The target is GreA, a bacterial transcription elongation factor that helps stalled RNA polymerase resume its work. Its sequence is: MAEAITREGLAQLKAELEELEGPARRELAKRILAARELGDLSENAEYHAAKEDQAHLETKIARLTERLRSAEVVEPDATAGVVTFGATVDVLDVESGRTTTYTIVGPTEADLKTGKLSAESPVAQAIMGAAPGDEVKVSTPRGDRALRVEKLG

The starting design is a minibinder of 83 residues: MEIIVKLEKYTLIGTYDENYPKLYFTDGYESLKVEIDGEFDDLLVWVALMQIKIMMEHEFPEMSKKKINKIIKEQYKIYDEAQ

This is the structural model for those sequences.
């Protein structure tokens, strides 16, 4: 199943995979070799730690490889006049009066510290297709919250 | 206050009682973290927990969505009761 990603997100995914498949794998291979030179492998704590790290590294490489295989770049439509994938949006929480700026990104690119909100999140899904001035509802454990799209772009 | 929830391979760590509240989700080797700077409100916490949920669904596809949802609900309950 294809998975939406921004162009920036695809570049970051490729760069991370290159780092893991090259330098990280080589460094771990060096750790394993060095540990083997100490002798009895069954009692060697560093050897067993390095092998565990290797298993986790290979699992992460496999996950990222599949993510890359299934990824599909979706470019933002800057002319749409409504919230679309890749858009940057000012969102007002009507109850609190707080405005938050989000950029709608793929589910694996999310980072709230930099304002990257997953397109799969309830807030992103609620505001998708909304125009500036539109109000939408998001269900939360404490009830529905009214959000208003204040600004695109 | 630091709240630590251990999962099979993963740990969610929350700090709710300081000026710099933080939420981390980690397997001991890498972290899937959501940082919230400044004051929490309940919407922002819930948005952060939904981001963690989505990350868990994509990073750990072998874990059932029902189990993930249960973990997320429990985390929100812990936050809500700490208010």
């Amino acid at each position: 199943m294809a998975e939406a990603i921004t162009r920036e997100g695809l570049a970051q995914l490729k760069a991370e995979l290159e780092e893991l498949e090259g330098p990280a794998r080589r460094e771990l291979a060096k750790r394993i070799l060095a540990a083997r030179e100490l002798g009895d492998l069954s009692e060697n704590a560093e050897y067993h730690a390095a092998k565990e790290d290797q298993a986790h590294l290979e699992t992460k490489i496999a996950r990222l490889t599949e993510r890359l295989r299934s990824a599909e770049v979706v470019e933002p439509d800057a002319t749409a006049g409504v919230v679309t994938f890749g858009a940057t949006v000012d969102v007002l929480d009507v109850e609190s009066g707080r405005t938050t700026t989000y950029t709608i990104v793929g589910p694996t690119e999310a980072d709230l510290k930099t304002g990257k909100l997953s397109a799969e999140s309830p807030v992103a899904q609620a505001i998708m297709g909304a125009a500036p001035g539109d109000e939408v509802k998001v269900s939360t454990p404490r009830g529905d919250r009214a959000l208003r799209v204040e600004k695109l772009g | 206050m630091e709240i630590i929830v251990k999962l099979e391979k993963y740990t969610l760590i929350g700090t709710y009682d300081e000026n710099y509240p933080k939420l981390y989700f980690t397997d001991g080797y890498e972290s899937l973290k959501v940082e919230i700077d400044g004051e929490f409100d309940d919407l922002l916490v819930w948005v952060a927990l939904m981001q963690i949920k989505i990350m868990m669904e994509h990073e750990f596809p072998e874990m059932s969505k029902k189990k993930i949802n249960k973990i997320i609900k429990e985390q929100y309950k812990i936050y809500d009761e700490a208010q």

The site spans helices, strands and loops of GreA. The binder's first helix lies across target P107, L112, the stretch from K116 to P122, and a loop carrying T140, P141 and R142. Charged target residues, including K60, R67, R98, K113 and R145, lie around the margins. Every structure and every change in binding described here is the product of a computational model, and none has been measured. Each round is compared with the baseline, the best design up to that point, and substitutions always refer to the binder.

The first round combines E to V at position 35, D to E at position 42 and E to T at position 59, and the variant ranks level with the baseline. Binder V35, on a strand, gives up the salt bridge to target K113, and T59 gives up the one to R67. At position 42 in the first helix, glutamate still rests against target R142 but pairs only with R145. These peripheral ion pairs appear to contribute little, perhaps because water competes for them. The baseline is unchanged.

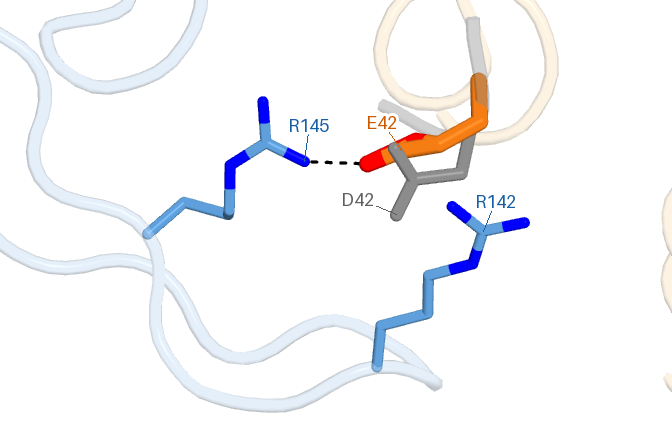
D to E at position 42 beside target R142 and R145, with the old side chain in gray, the new one in orange and target residues in blue. Dashes in these pictures mark polar contacts in a single prediction; the text goes by what most predictions agree on, which may be fewer bonds.

The second round makes Q to L at position 51 and Y to W at position 79, and it ranks far lower. Binder Q51, in the first helix, lies against target L112 and L117 and hydrogen bonds to the backbone of K116 and S118, whereas Y79 only grazes R142. The variant cannot be placed reliably on the target. Leucine's inability to form hydrogen bonds is a plausible cause, although this round cannot separate the substitutions.

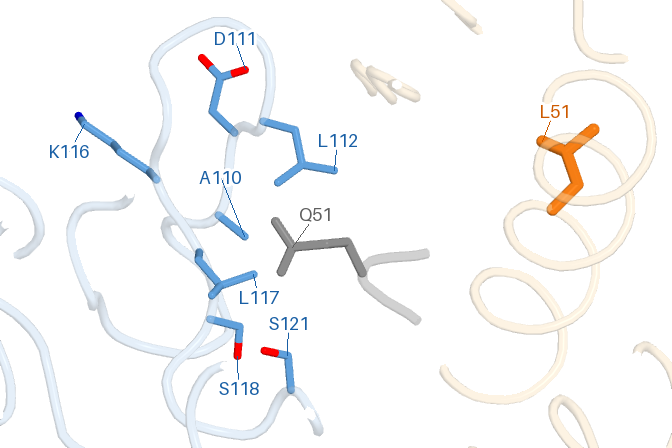
Q to L at position 51, laid onto the earlier design's pose, near target L112, K116, L117 and S118.

Changing V to W at position 47 is predicted to impair binding severely. Binder V47 sits one helical turn from Q51, against target L112, and with tryptophan there the model finds no convincing complex. The space that suits valine probably cannot hold an indole ring.

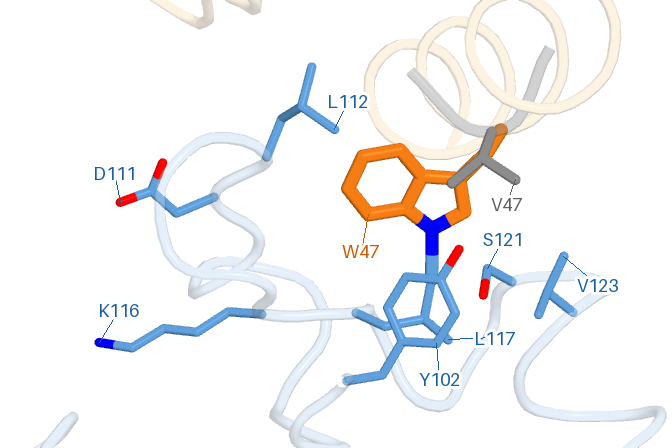
V to W at position 47, with target Y102, L112, L117 and V123.

The next round makes Q to L at position 51 alone and ranks far below the baseline. Again no dependable pose emerges, so this substitution is sufficient for an outcome like that of the second round. Leucine is similar to glutamine in size, but it would leave the backbone groups of target K116 and S118 covered and without a partner, which is generally costly.

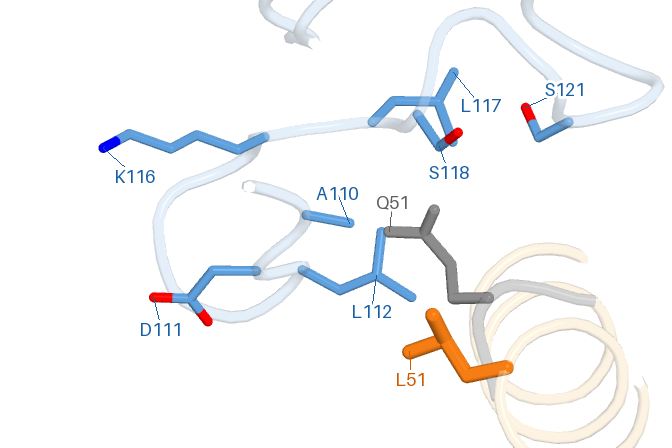
Q to L at position 51 on the earlier design's pose, with target K116, S118 and their neighbours.

With E to Q at position 35, the ranking is essentially unchanged. The neutral amide loses the salt bridge to target K113 and only brushes that residue and L112. As with valine earlier, the charge seems dispensable, and the baseline stays.

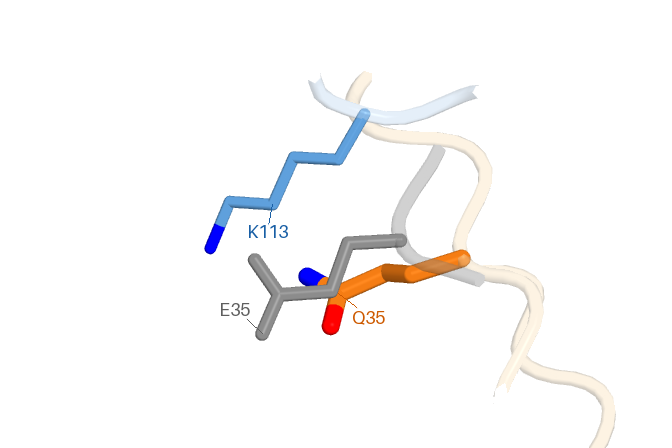
E to Q at position 35, beside target K113.

Pairing D to F at position 42 with Q to R at position 51 sends the design far down the ranking. Phenylalanine cannot reproduce the aspartate's salt bridges to target R142 and R145, and arginine brings a longer, charged group to the place where glutamine meets the target backbone. With no trustworthy pose, either or both could be responsible.

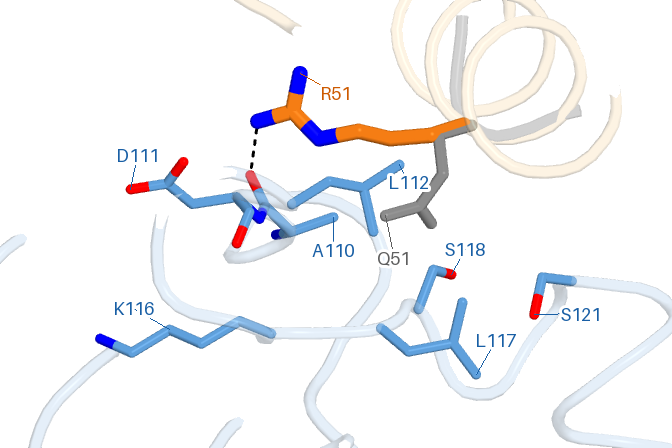
Q to R at position 51, with target L112, K116, L117 and S118.

The seventh round introduces M to I at position 50 and Y to D at position 79, and predicted binding is greatly impaired. Binder I50, in the first helix, retains methionine's contact with target P122 and adds S121, while D79 in the second helix has no lasting contact. Elsewhere, binder E30 loses its salt bridge to target K60. The local contacts do not explain so large a drop. A branched residue in a helix or a new charge may disturb the binder itself.

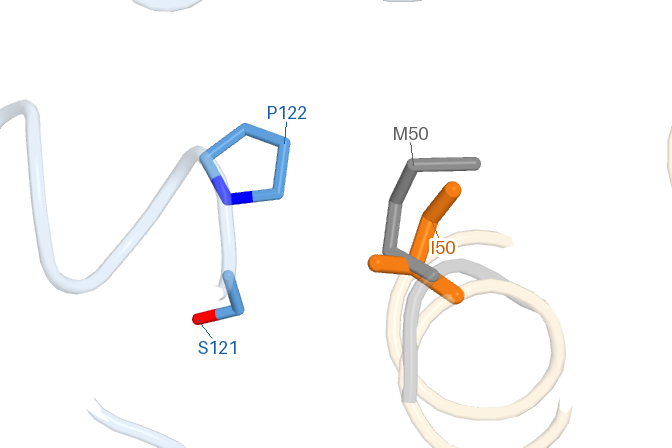
M to I at position 50, beside target S121 and P122.

The eighth round combines L to M at position 44, M to W at position 50 and K to E at position 70, and it ranks higher. In the first helix, the slight contact at position 44 shifts from target R98 to T100 and Y102, and W50 lies on P122 as methionine did. Position 70, in the second helix, makes no stable contact in either form. Binder I36 gains contact with target L112, but other contacts lapse, and no clear source of the gain emerges. All three substitutions enter the baseline.

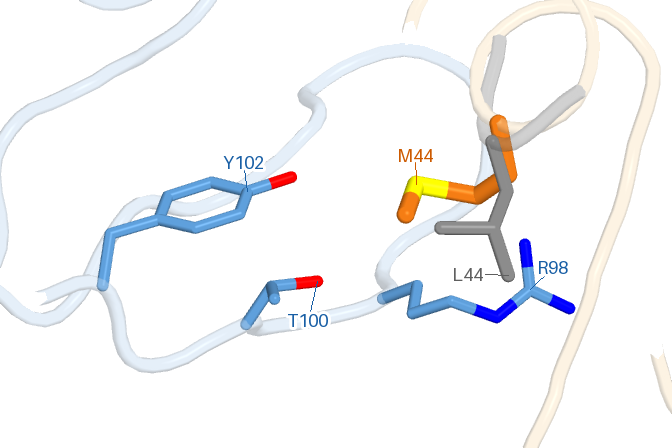
L to M at position 44, with target R98, T100 and Y102.

K to E at position 22 together with L to F at position 43 is predicted to improve binding. Binder position 22 is on a strand and has no persistent contact with the target. In the first helix, L43 rested on target D93 and R145, whereas F43 lies against T140, R145 and L147. The ring plausibly gains a more nonpolar setting, including the aliphatic stem of the arginine, although its effect is not isolated from the charge reversal. Both substitutions are carried forward.

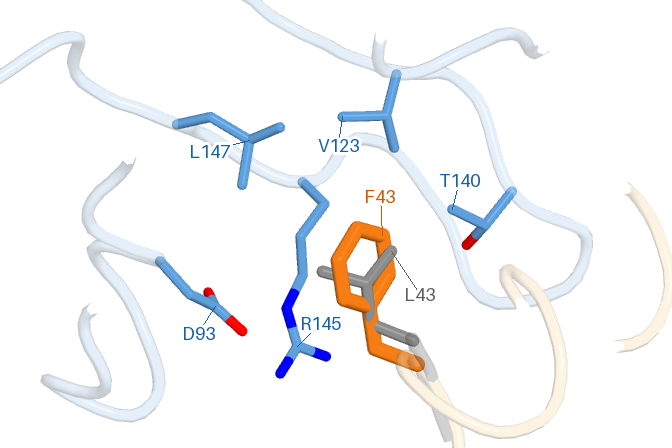
L to F at position 43, with target D93, T140, R145 and L147.

The tenth round makes M to V at position 55, E to I at position 59 and P to T at position 61, and the result ranks much lower. Binder position 55 stays in faint contact with target P107. I59 loses the salt bridge to R67 and the backbone hydrogen bond to R63, and T61 no longer lies against R63 as proline did. Since threonine at position 59 was tolerated in the first round, the lost ion pair is unlikely to be the whole explanation. Three β-branched residues may together unsettle the helix end and the following loop.

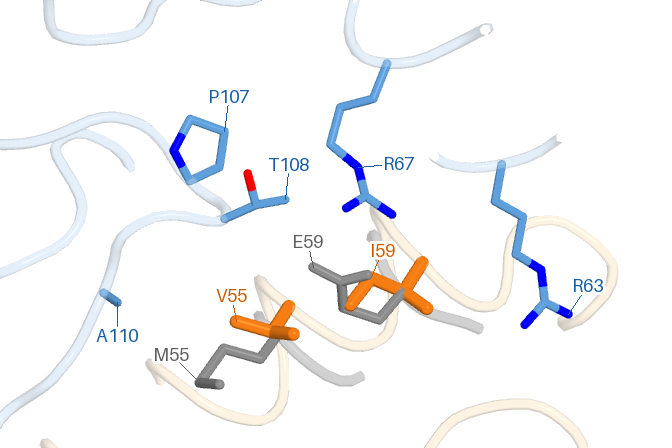
E to I at position 59 and M to V at position 55, with target R63, R67 and P107.

A large impairment of binding is predicted for E to D at position 30 combined with H to N at position 58. The shorter D30, in a binder loop, scarcely reaches target K60. Binder H58, near the end of the first helix, lay against target P107 and T108 and hydrogen bonded to E120. Asparagine keeps T108 and forms new hydrogen bonds with P107 and R67, but the link to E120 is gone. Binder V47 and I54 also lose contacts, which suggests that the helix sits less well, though neither substitution can be singled out.

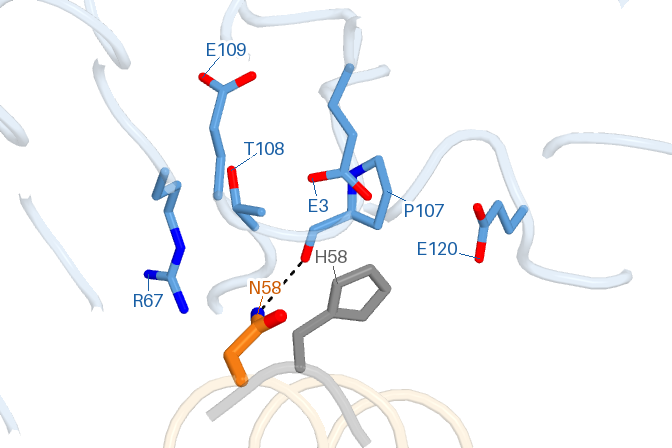
H to N at position 58, with target R67, P107, T108 and E120.

The single substitution of I to Y at position 54 ranks far lower. Binder I54 nestles among target P107, S118, E120 and S121, while tyrosine keeps only E120, and the hydrogen bond from binder H58 to E120 disappears. The ring appears too large for this recess, and salt bridges gained elsewhere do not compensate.

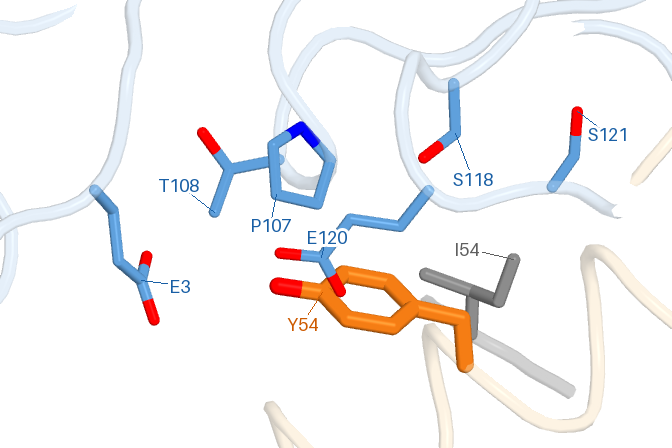
I to Y at position 54, with target P107, S118, E120 and S121.

The thirteenth round brings D to E at position 42, F to I at position 43 and M to F at position 55, and it falls well below the baseline in rank. Binder E42 gains a hydrogen bond to target T140 and switches its salt bridge from R142 to R145. I43 keeps L147 but trades T140 and R145 for V123, and F55 loses touch with the target. Notably, binder Q51 loses its contact with target L112 and its hydrogen bond to K116. Because E42 was tolerated earlier, the other two substitutions are the likelier causes, perhaps by shifting the helix.

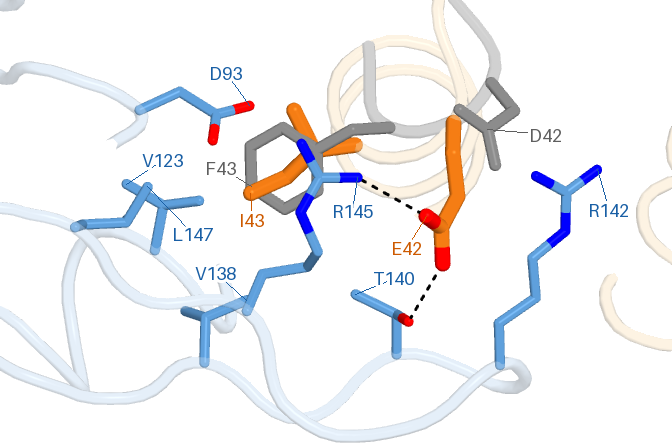
F to I at position 43 and D to E at position 42, with target V123, T140, R142, R145 and L147.

Y to E at position 76 leaves predicted binding about where it was. Binder Y76, in the second helix, lies against target P141, which glutamate hardly reaches, and the salt bridge from binder E35 to target K113 also lapses. Both contacts seem expendable, and the baseline keeps its tyrosine.

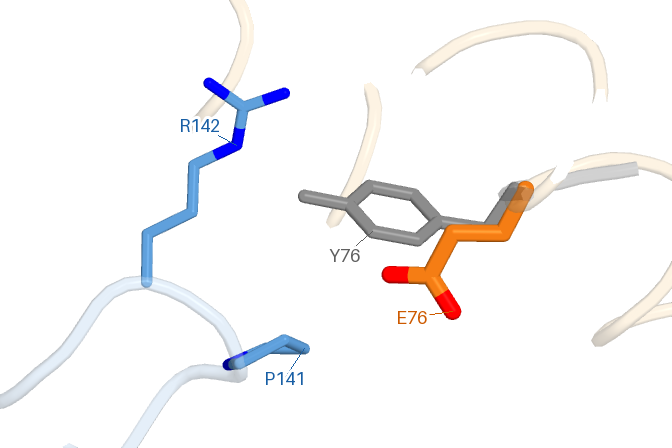
Y to E at position 76, beside target P141 and R142.

The fifteenth round pairs E to K at position 30 with Q to R at position 51, and it ranks far lower. No credible complex is obtained. Lysine would place a positive charge beside target K60, and arginine again replaces the amide that bonds to the backbone of K116 and S118. Both variants containing R51 fare badly, although each carries a second substitution.

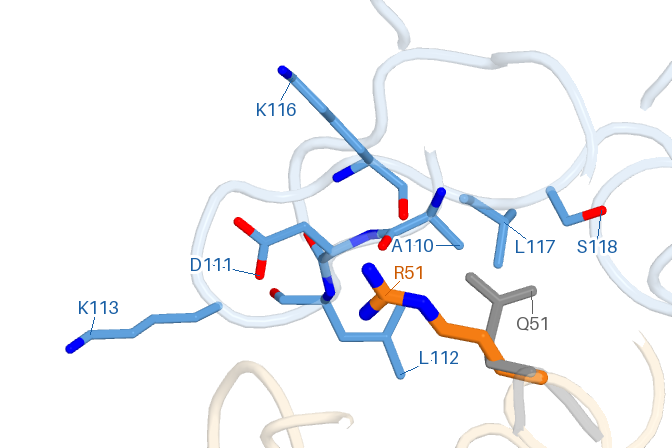
Q to R at position 51, laid onto the earlier design's pose, with target L112, K116, L117 and S118.

Combining W to Y at position 46 with Q to Y at position 51 is predicted to impair binding sharply. Binder W46, in the first helix, covers target T140 and P141, and tyrosine would offer them a smaller surface. At position 51, a rigid ring is unlikely to reproduce glutamine's hydrogen bonds. The pose is too uncertain to divide the effect between them.

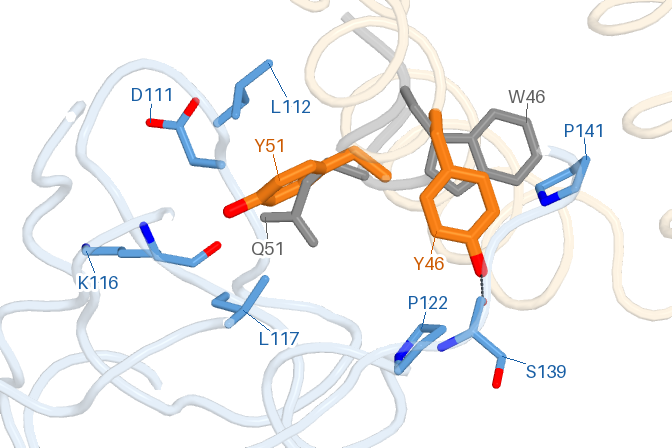
Q to Y at position 51 and W to Y at position 46, with target K116, L117, S139 and P141.

The seventeenth round makes W to M at position 50 and ranks higher. Both side chains lie against target P122, so the contacts do not account for the difference, though an unbranched, flexible chain may fit the proline more easily. This restores the starting residue and suggests that the gain in the eighth round came from position 44, position 70 or both. M50 enters the baseline.

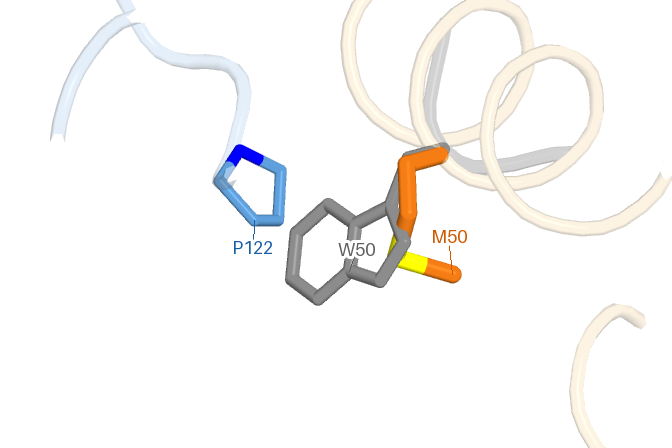
W to M at position 50, beside target P122.

V to K at position 34, Q to W at position 51 and D to L at position 80 together rank far below the baseline. Binder V34 offered a nonpolar strand contact to target L112, Q51 lay against A110, L112 and L117 while bonding to the backbone, and D80 paired with R142. Each replacement is chemically ill suited to that role, and the model settles on no reliable pose. The result agrees with the other substitutions at position 51 without isolating tryptophan.

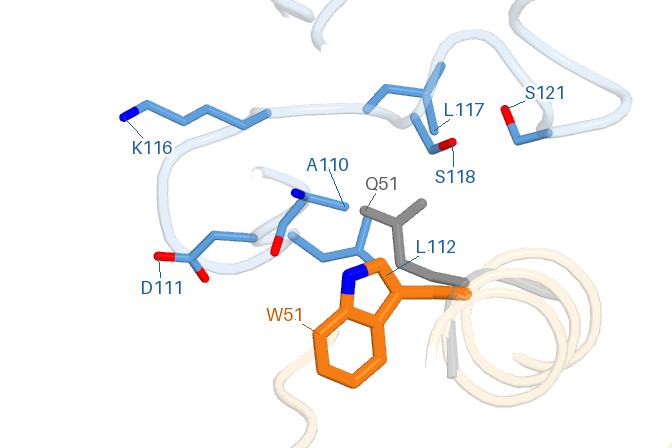
Q to W at position 51, with target A110, L112, K116, L117 and S118.

The best design is that of the seventeenth round. It ranks far higher than the start, has a confidently predicted interface, and carries K to E at position 22, L to F at position 43, L to M at position 44 and K to E at position 70. Its sequence is: MEIIVKLEKYTLIGTYDENYPELYFTDGYESLKVEIDGEFDDFMVWVALMQIKIMMEHEFPEMSKKKINEIIKEQYKIYDEAQ

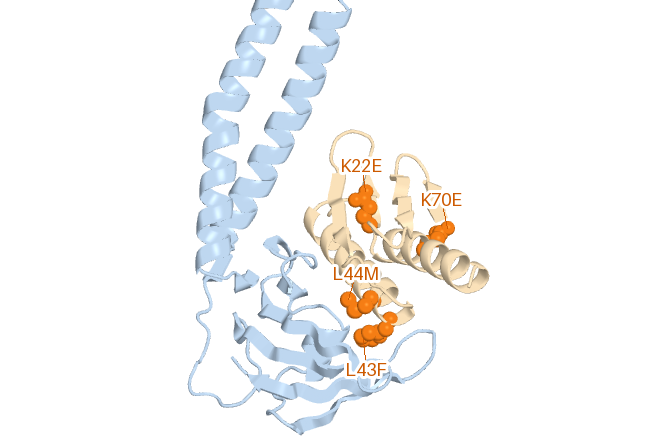
The final complex, with the target in pale blue, the binder in pale orange and the side chains that differ from the start as orange spheres.

The predictions favor a binder whose first helix carries the interface with closely fitted side chains. Position 51 calls for glutamine, whose amide bonds to the backbone of target K116 and S118, and every variant replacing it loses a reliable pose. Compact nonpolar residues suit its neighbours, with valine at position 47 against target L112 and isoleucine at position 54 between P107 and S121. Methionine is preferred to tryptophan at position 50, over target P122. With less certainty, since they changed only alongside other positions, the predictions favor phenylalanine at position 43 against target T140, R145 and L147, tryptophan at position 46 over P141, and histidine at position 58 bonding to E120. M44, E22 and E70 accompany gains whose source is unresolved. The binder's salt bridge to target K113 and its contact from position 76 appear optional. The changes to avoid are the loss of the amide at position 51 and bulky aromatic rings at positions 47 and 54.